# Nanobody variants against an archaeal MJ1316 domain protein

The target was the MJ1316 RNA cyclic group end recognition domain-containing protein from Archaea.

Target sequence: MKEHPLKAILSKIMRGGSDPSEFELAYVHRGAVDDQMIIRVSEIARLGKGSFLLRDGETQIPFHRVLYVLDGKKTLLWRKRQREIA

Starting nanobody, numbered sequentially along the chain: EVQLVESGGGLVQPGGSLTLSCAASGSTSNIVMMAWYRQAPGKKRELVAGIVGDDFLLYMDSVKGRFTISRDNAKNSVYLQMNSLRAEDTAVYYCAARESGSRTYYYWGQGTLVTVSS

Modelled complex:
């Protein structure tokens, strides 16, 4: 079974060489400001096969809800493919 | 530390077009999102369109296909092209900017009024 691309990206950030607190991740969350939650990658406790668990030990977010990941230079490392009306 | 200056609001007939502009100045190095919000009388301020990072685009559903947000990084400016305007688009439009990692803190412009009326 193929691994979601985000798992590899987040795993690389979390393993070291970078400061995970400098990376921003947004995911869909209806009812929050702008219908999304913004977290730092340092708030992720564990990566699963198709989701990640936050440090509260209770919140599990599927990778398909993630909108984007920004690096510490404000560049999009990953983004959900957007449908655009041409 | 960040100043936002909007322009381009005005009175327009239904079906018409307007372009809003917002120029950012000051300490802009941590800004990761620029966006347009609007507020009509008696309503909550709502996100209309935004750009995160280089080109991740956000649109509210009611404006998709009619409004286009764009950014000129060299000028630290963001634009909102509004086509096929409707009476319900009447509002004060605000330019906003957000720093990386912030969930609630935005810099705001003073707003520009868009009135769509016969």
């Amino acid at each position: 079974m193929k691994e979601h691309p985000l798992k590899a990206i987040l795993s690389k950030i979390m393993r070291g060489g970078s400061d995970p607190s400098e990376f921003e991740l947004a995911y869909v969350h209806r009812g929050a400001v702008d219908d999304q939650m913004i977290i730092r990658v340092s708030e992720i406790a564990r990566l699963g096969k198709g989701s990640f668990l936050l440090r509260d030990g209770e919140t599990q977010i599927p990778f398909h809800r993630v909108l984007y990941v920004l690096d510490g230079k404000k560049t999009l490392l990953w983004r959900k493919r957007q449908r655009e009306i041409a | 530390e960040v100043q936002l200056v909007e322009s381009g609001g005005g009175l327009v007939q239904p079906g018409g077009s307007l372009t809003l502009s917002c120029a950012a100045s000051g300490s802009t190095s941590n800004i990761v999102m620029m966006a347009w919000y609007r507020q009509a009388p008696g309503k909550k301020r709502e996100l209309v369109a935004g750009i995160v990072g280089d080109d991740f685009l956000l649109y509210m559903d009611s404006v998709k296909g009619r409004f286009t947000i764009s950014r000129d990084n060299a000028k630290n400016s963001v634009y909102l092209q509004m086509n096929s305007l409707r009476a319900e688009d009447t509002a004060v439009y605000y330019c906003a900017a957000r720093e990386s990692g912030s969930r609630t803190y935005y810099y705001w412009g003073q707003g520009t009024l868009v009135t769509v009326s016969s």

All structures and outcomes here are computed predictions, untested by experiment.

## CDR1 and CDR2 along the target's C-terminal stretch

When Asn30Asp was introduced into the parent sequence (the best design so far, here the starting nanobody), predicted binding was essentially unchanged. Both side chains only grazed target Lys74 from CDR1. The added negative charge formed no salt bridge with that lysine, and Asn30 stayed.

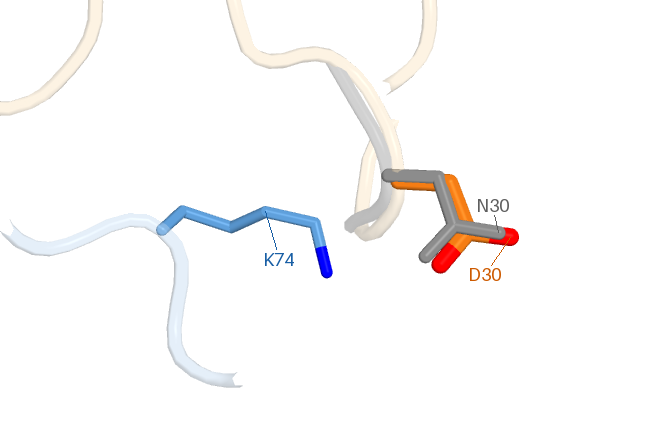
Asn30Asp beside target Lys74, with the old side chain in gray, the new one in orange and target residues in blue. Here and below, any dashes link polar atoms that lie close in one sampled model; a bond that most other predictions lack is treated as absent in the text.

Upon the edit Val52Leu, the complex was predicted to form far less readily. In CDR2, Val52 had rested against target Tyr68, but the variant could not be placed reliably on the target. Leucine is just as hydrophobic, but longer and differently branched, so the site may have had little room to spare. Val52 was kept.

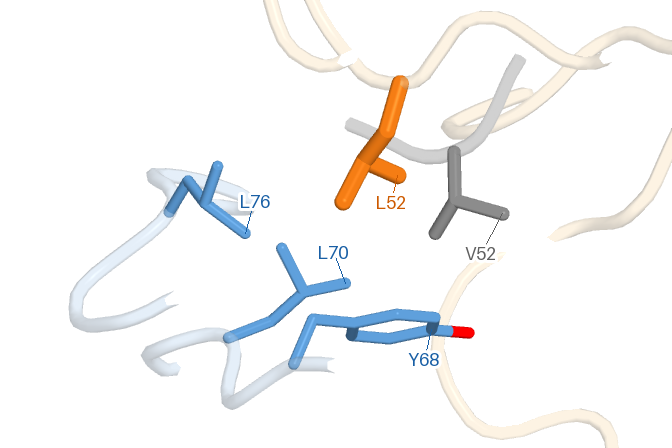
Val52Leu with target Tyr68, Leu70 and Leu76.

Asp55Val likely made the nanobody a far looser binder than the parent sequence, as modelled. Asp55 in CDR2 had held target Arg79 through both a salt bridge and a backbone hydrogen bond. The variant had no dependable binding pose and was dropped, a plausible cause being that valine cannot pair with arginine's charge.

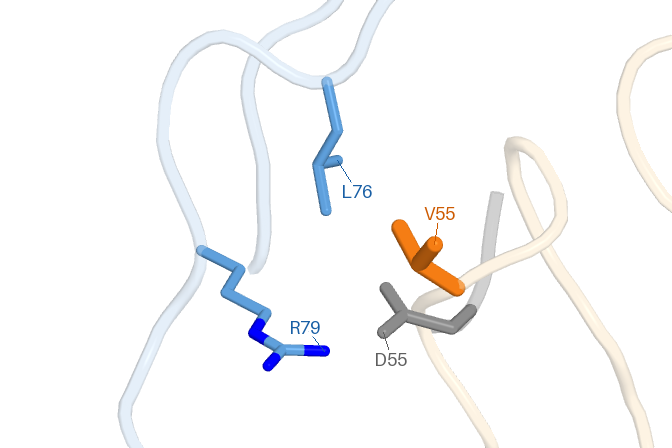
Asp55Val with target Leu76 and Arg79.

Compared with the parent sequence, the binder carrying Val32Ile + Asp55Asn + Phe56Met showed a large loss of predicted affinity. Binder Val32 had touched target Leu70 and Lys74, while binder Phe56 had nestled among target Leu67, Tyr68, Leu76, Arg79 and Gln82. The edits enlarged the valine, removed the charge facing target Arg79 and exchanged a rigid ring for a flexible chain. No convincing complex emerged, and the set was discarded with no way to assign blame.

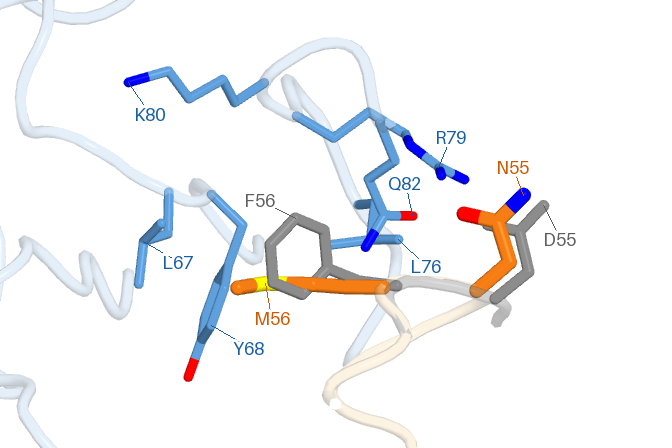
Phe56Met and Asp55Asn, laid onto the parent sequence's pose, with target Leu67, Tyr68, Leu76 and Arg79.

With Leu58Ser in place, the binder outperformed the parent sequence in the prediction, and the edit was carried forward. Leu58 in CDR2 had only brushed target Gln36, and serine made no lasting contact, although binder Val52 now also reached target Leu70. A small polar residue may have suited a position where leucine was little used, but the contacts left the cause uncertain.

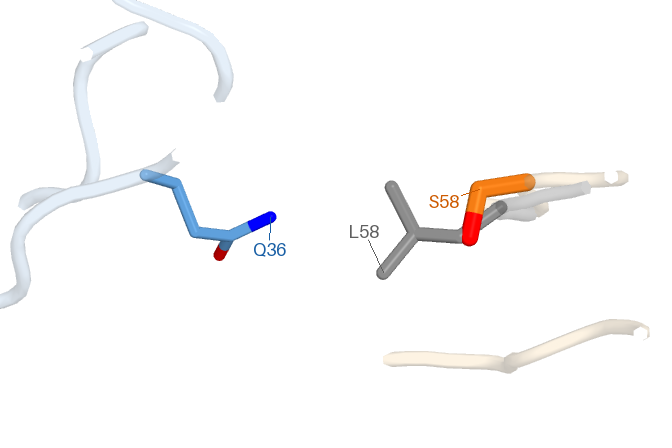
Leu58Ser near target Gln36.

## The CDR2 hydrophobic patch and the CDR3 loop

When Val52Leu + Gly101Asn + Arg103His was introduced into the new parent sequence, predicted binding was greatly weakened. In CDR3, Gly101 had made a backbone hydrogen bond to target Glu24. Binder Arg103 had bonded to the backbone of target Ile38 and paired with target Glu43. The variant lacked a trustworthy pose and was set aside. Since Val52Leu had already been very damaging alone, this trial revealed little about the CDR3 edits.

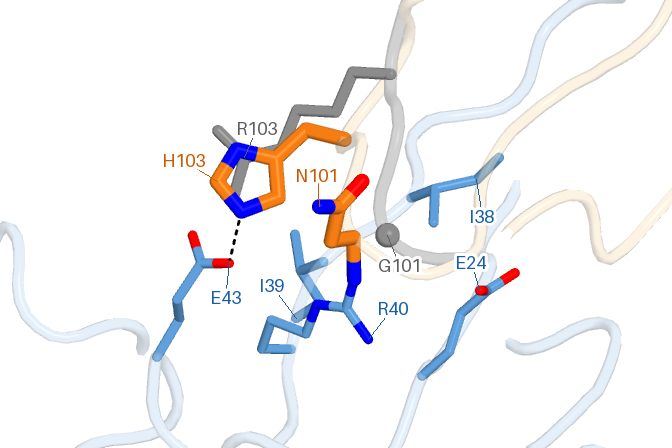
Arg103His and Gly101Asn with target Glu24, Ile38, Arg40 and Glu43.

Upon Phe56Thr, the modelled complex formed far less readily, so Phe56 stayed. Its ring had spanned the target patch around Leu67, Tyr68 and Leu76, and with threonine the binder's placement became uncertain. A short, partly polar side chain probably could not cover such a broad, greasy surface.

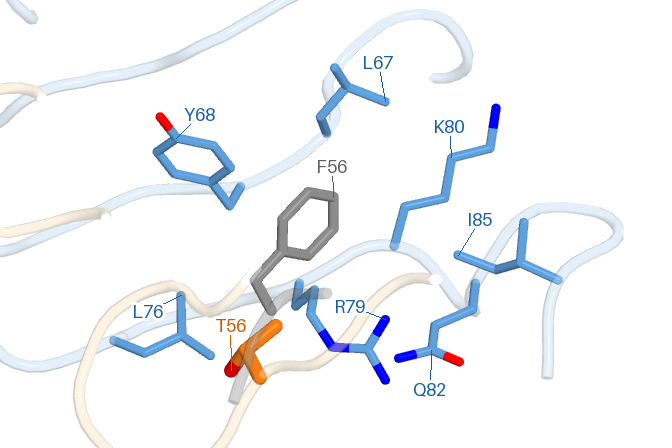
Phe56Thr with target Leu67, Tyr68, Leu76, Arg79 and Gln82.

Gly101Leu was predicted to make the nanobody a tighter binder, and it joined the parent sequence. This CDR3 position kept its backbone hydrogen bond to target Glu24, while the new side chain lay against target Glu24 and Arg40. Charged residues have hydrocarbon stems, and leucine probably gained by covering surface that glycine had left open.

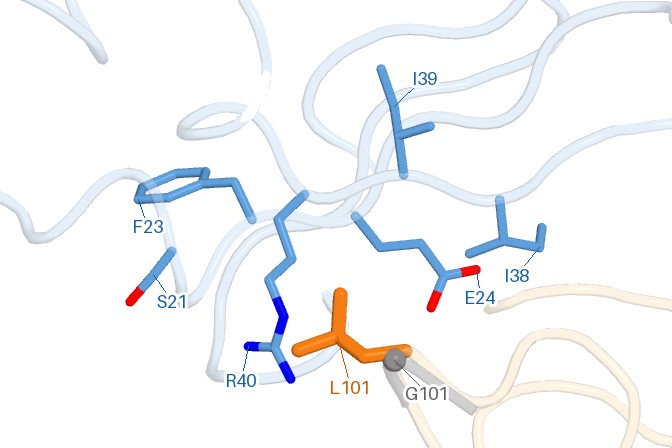
Gly101Leu with target Phe23, Glu24, Ile38 and Arg40.

Against this updated parent sequence, the binder carrying Arg103Leu showed a loss of computed affinity. Leucine still leaned on target Ile38, but gave up the hydrogen bond to that residue's backbone and the salt bridge to target Glu43. Elsewhere, binder Val52 lost target Leu70, and binder Tyr106 lost its hydrogen bond to target Asp34. Packing alone apparently could not replace arginine's polar contacts, and Arg103 was retained.

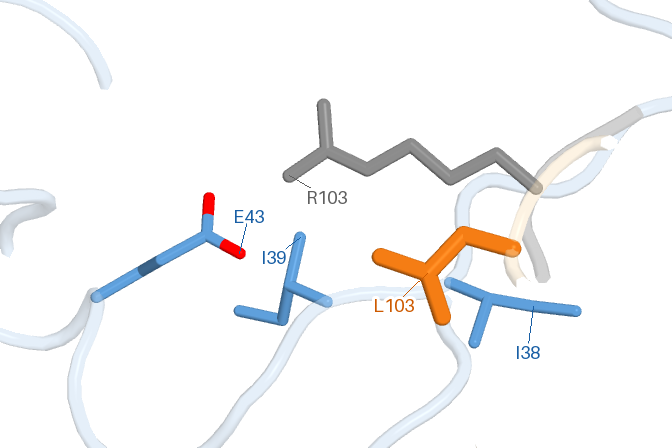
Arg103Leu with target Ile38, Ile39 and Glu43.

With Ser102Phe in place, the binder was predicted to underperform the parent sequence, and the edit was dropped. Serine and phenylalanine alike made only glancing contact with target Ile38. The bulky ring added no real packing from CDR3, but the contacts did not explain why it did worse.

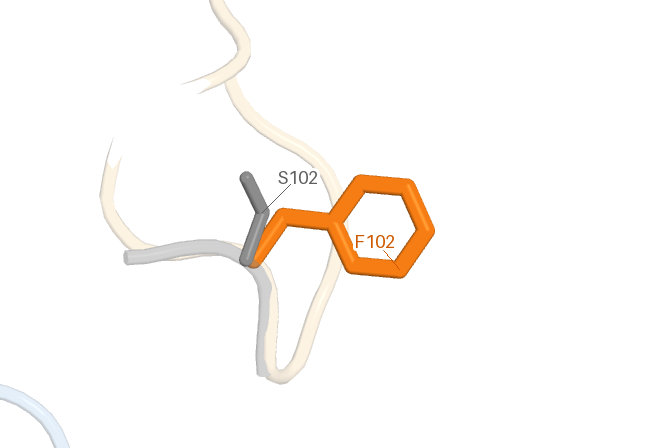
Ser102Phe, with no target residue close enough to be drawn.

## Where CDR2 and CDR3 flank the target's strands

When Gly53Val + Ser100Leu + Thr104Asn was introduced, predicted binding remained about the same, so the parent sequence stood. Each edited position gained contacts where there had been little or none. Binder Val53 met target Lys74 and Leu76, binder Leu100 met target Glu24, Leu70 and Gly72, and binder Asn104 hydrogen-bonded to the target backbone at Gln36 and Ile38.

Other contacts shifted too. Binder Leu101 added packing with target Phe23 and a backbone hydrogen bond to target Arg40. However, binder Phe56 traded target Leu76 and Gln82 for Ile85, and binder Val52 lost target Leu70. The gains and losses may have cancelled.

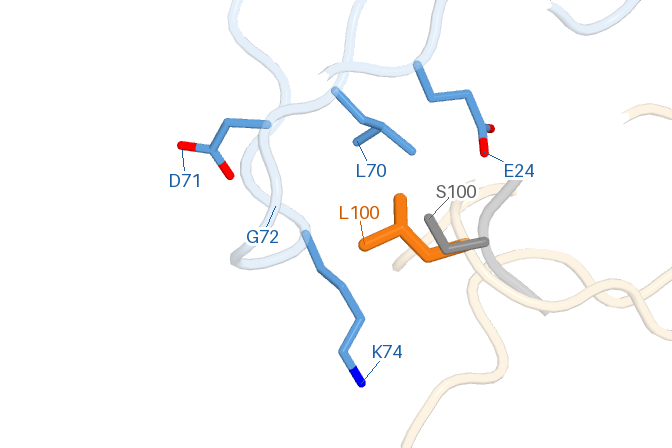
Ser100Leu with target Glu24, Leu70, Gly72 and Lys74.

Upon Asp55Tyr, the complex was expected to form less readily, and Asp55 was kept. Tyrosine replaced the salt bridge with packing against target Leu76 and Arg79. Binder Val52 picked up target Leu76, but binder Phe56 lost target Leu67, Tyr68 and Leu76. As with valine at this position, the missing charge was a likely cost, and the large ring may also have unseated its neighbour.

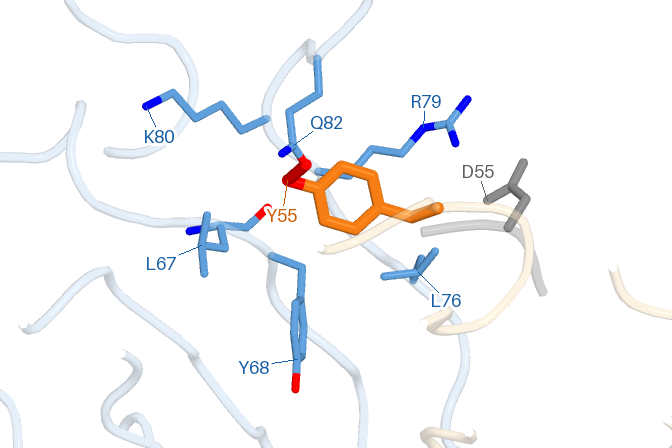
Asp55Tyr with target Leu67, Tyr68, Leu76 and Arg79.

Arg98Asn + Ser100Arg + Leu101Ile made the nanobody a far looser binder in the prediction, and the set was not kept. Binder Arg98 had linked CDR3 to the target through a salt bridge with Glu24, packing with Ile38 and a hydrogen bond to Tyr68. Short, neutral asparagine would struggle to do the same. Still, with no reliable pose to inspect, the charge added at binder position 100 or the altered branching at 101 could also have mattered.

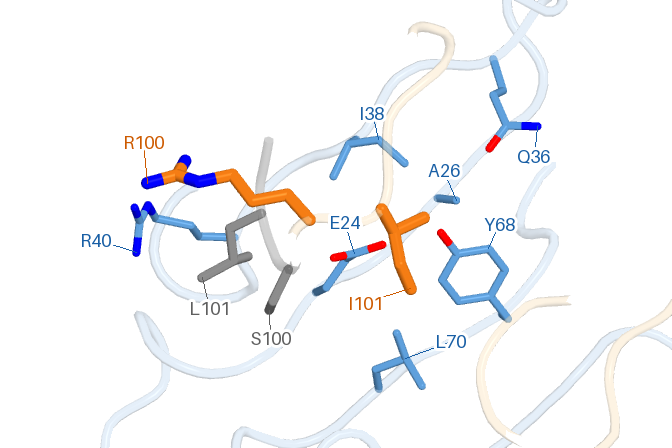
Leu101Ile and Ser100Arg, laid onto the parent sequence's pose, with target Glu24, Ile38, Arg40, Tyr68 and Leu70.

Compared with the parent sequence, the binder carrying Gly53Val + Ser58Leu + Ser100Leu showed a gain in predicted affinity and took its place. All three positions had previously only skimmed the target. Now binder Val53 pressed against target Leu70 and Leu76, and binder Leu100 against target Glu24, Leu70 and Gly72. The restored binder Leu58 sat among target Val33, Leu67 and Ile85.

Binder Asp55 also regained its backbone hydrogen bond to target Arg79, and framework Leu47 reached target Val33, though framework Tyr37 let go of target Asp34. Serine had earlier beaten leucine at position 58, so leucine's value seemed to depend on having hydrophobic partners within reach. No edit was isolated here, and the credit went to the combination.

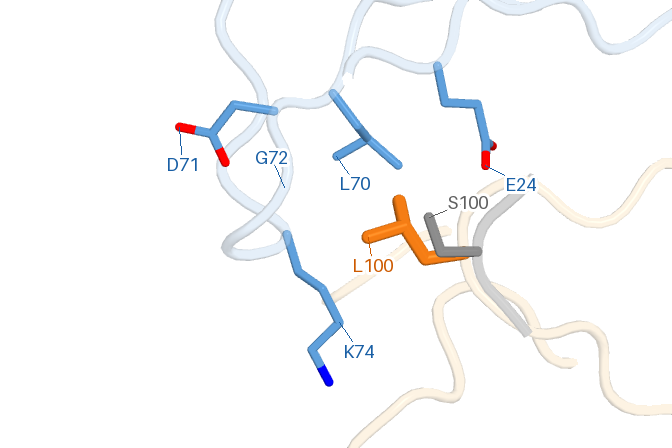
Ser100Leu among target Glu24, Leu70, Asp71, Gly72 and Lys74.

## CDR1 at the rim

With Met33Tyr in place, the modelled binder fell short of the parent sequence, and Met33 stayed. Neither side chain did more than graze target Gln36, so the effect was probably indirect. Binder Tyr37 and Arg103 recovered contacts with target Asp34 and Ile38, respectively. Meanwhile, binder Leu47 lost target Val33, and binder Asp55 and Lys64 lost their respective hydrogen bonds to target Arg79 and Ile85.

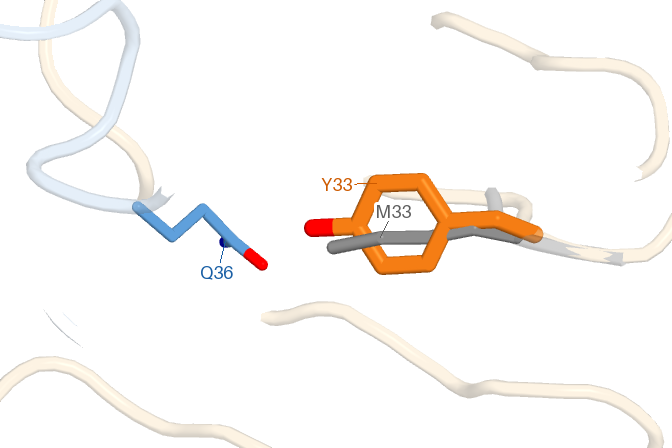
Met33Tyr near target Gln36.

When Asn30Ser was introduced, predicted binding was essentially unchanged, and the parent sequence was retained. Asparagine had scarcely reached target Lys74, and serine had no steady partner. Together with Asn30Asp, this suggested that the position contributed little.

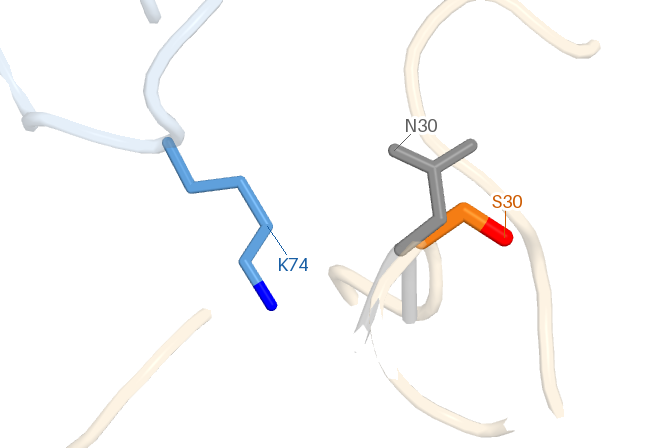
Asn30Ser near target Lys74.

## What this target wants from a binder

The best design overall differed from the start by Gly53Val + Ser100Leu + Gly101Leu, with position 58 back at leucine. It ranked far above the starting nanobody, and its interface was predicted with confidence.

Final sequence: EVQLVESGGGLVQPGGSLTLSCAASGSTSNIVMMAWYRQAPGKKRELVAGIVVDDFLLYMDSVKGRFTISRDNAKNSVYLQMNSLRAEDTAVYYCAARELLSRTYYYWGQGTLVTVSS

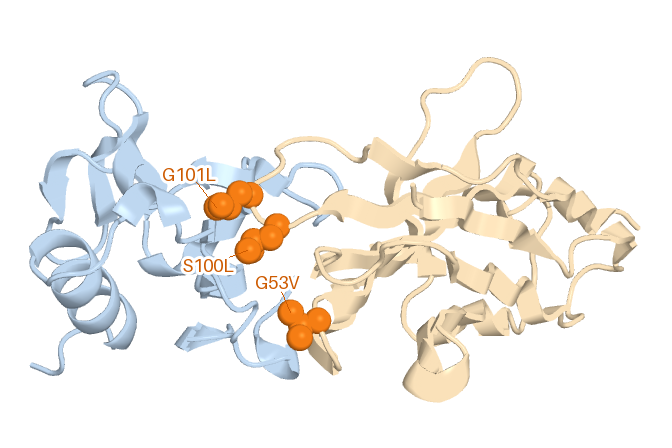
The whole final complex, with the target in pale blue, the binder in pale orange and side chains that differ from the start as orange spheres.

In CDR2, the predictions favored a compact Val52 against target Tyr68, an acidic Asp55 facing target Arg79, and an aromatic Phe56 across target Leu67 and Tyr68. In CDR3, they favored Arg103 opposite target Glu43 and, on less direct evidence, Arg98 opposite target Glu24.

Around that core, they favored aliphatic side chains that had target surface to cover. The clearest case was binder Leu101 against target Glu24 and Arg40, while binder Val53, Leu58 and Leu100 helped as a group. The edits they disfavored were lengthening binder position 52, removing the charge at 55 or 103, shrinking 56, and placing large rings at 33 or 102, where these found almost nothing to pack against.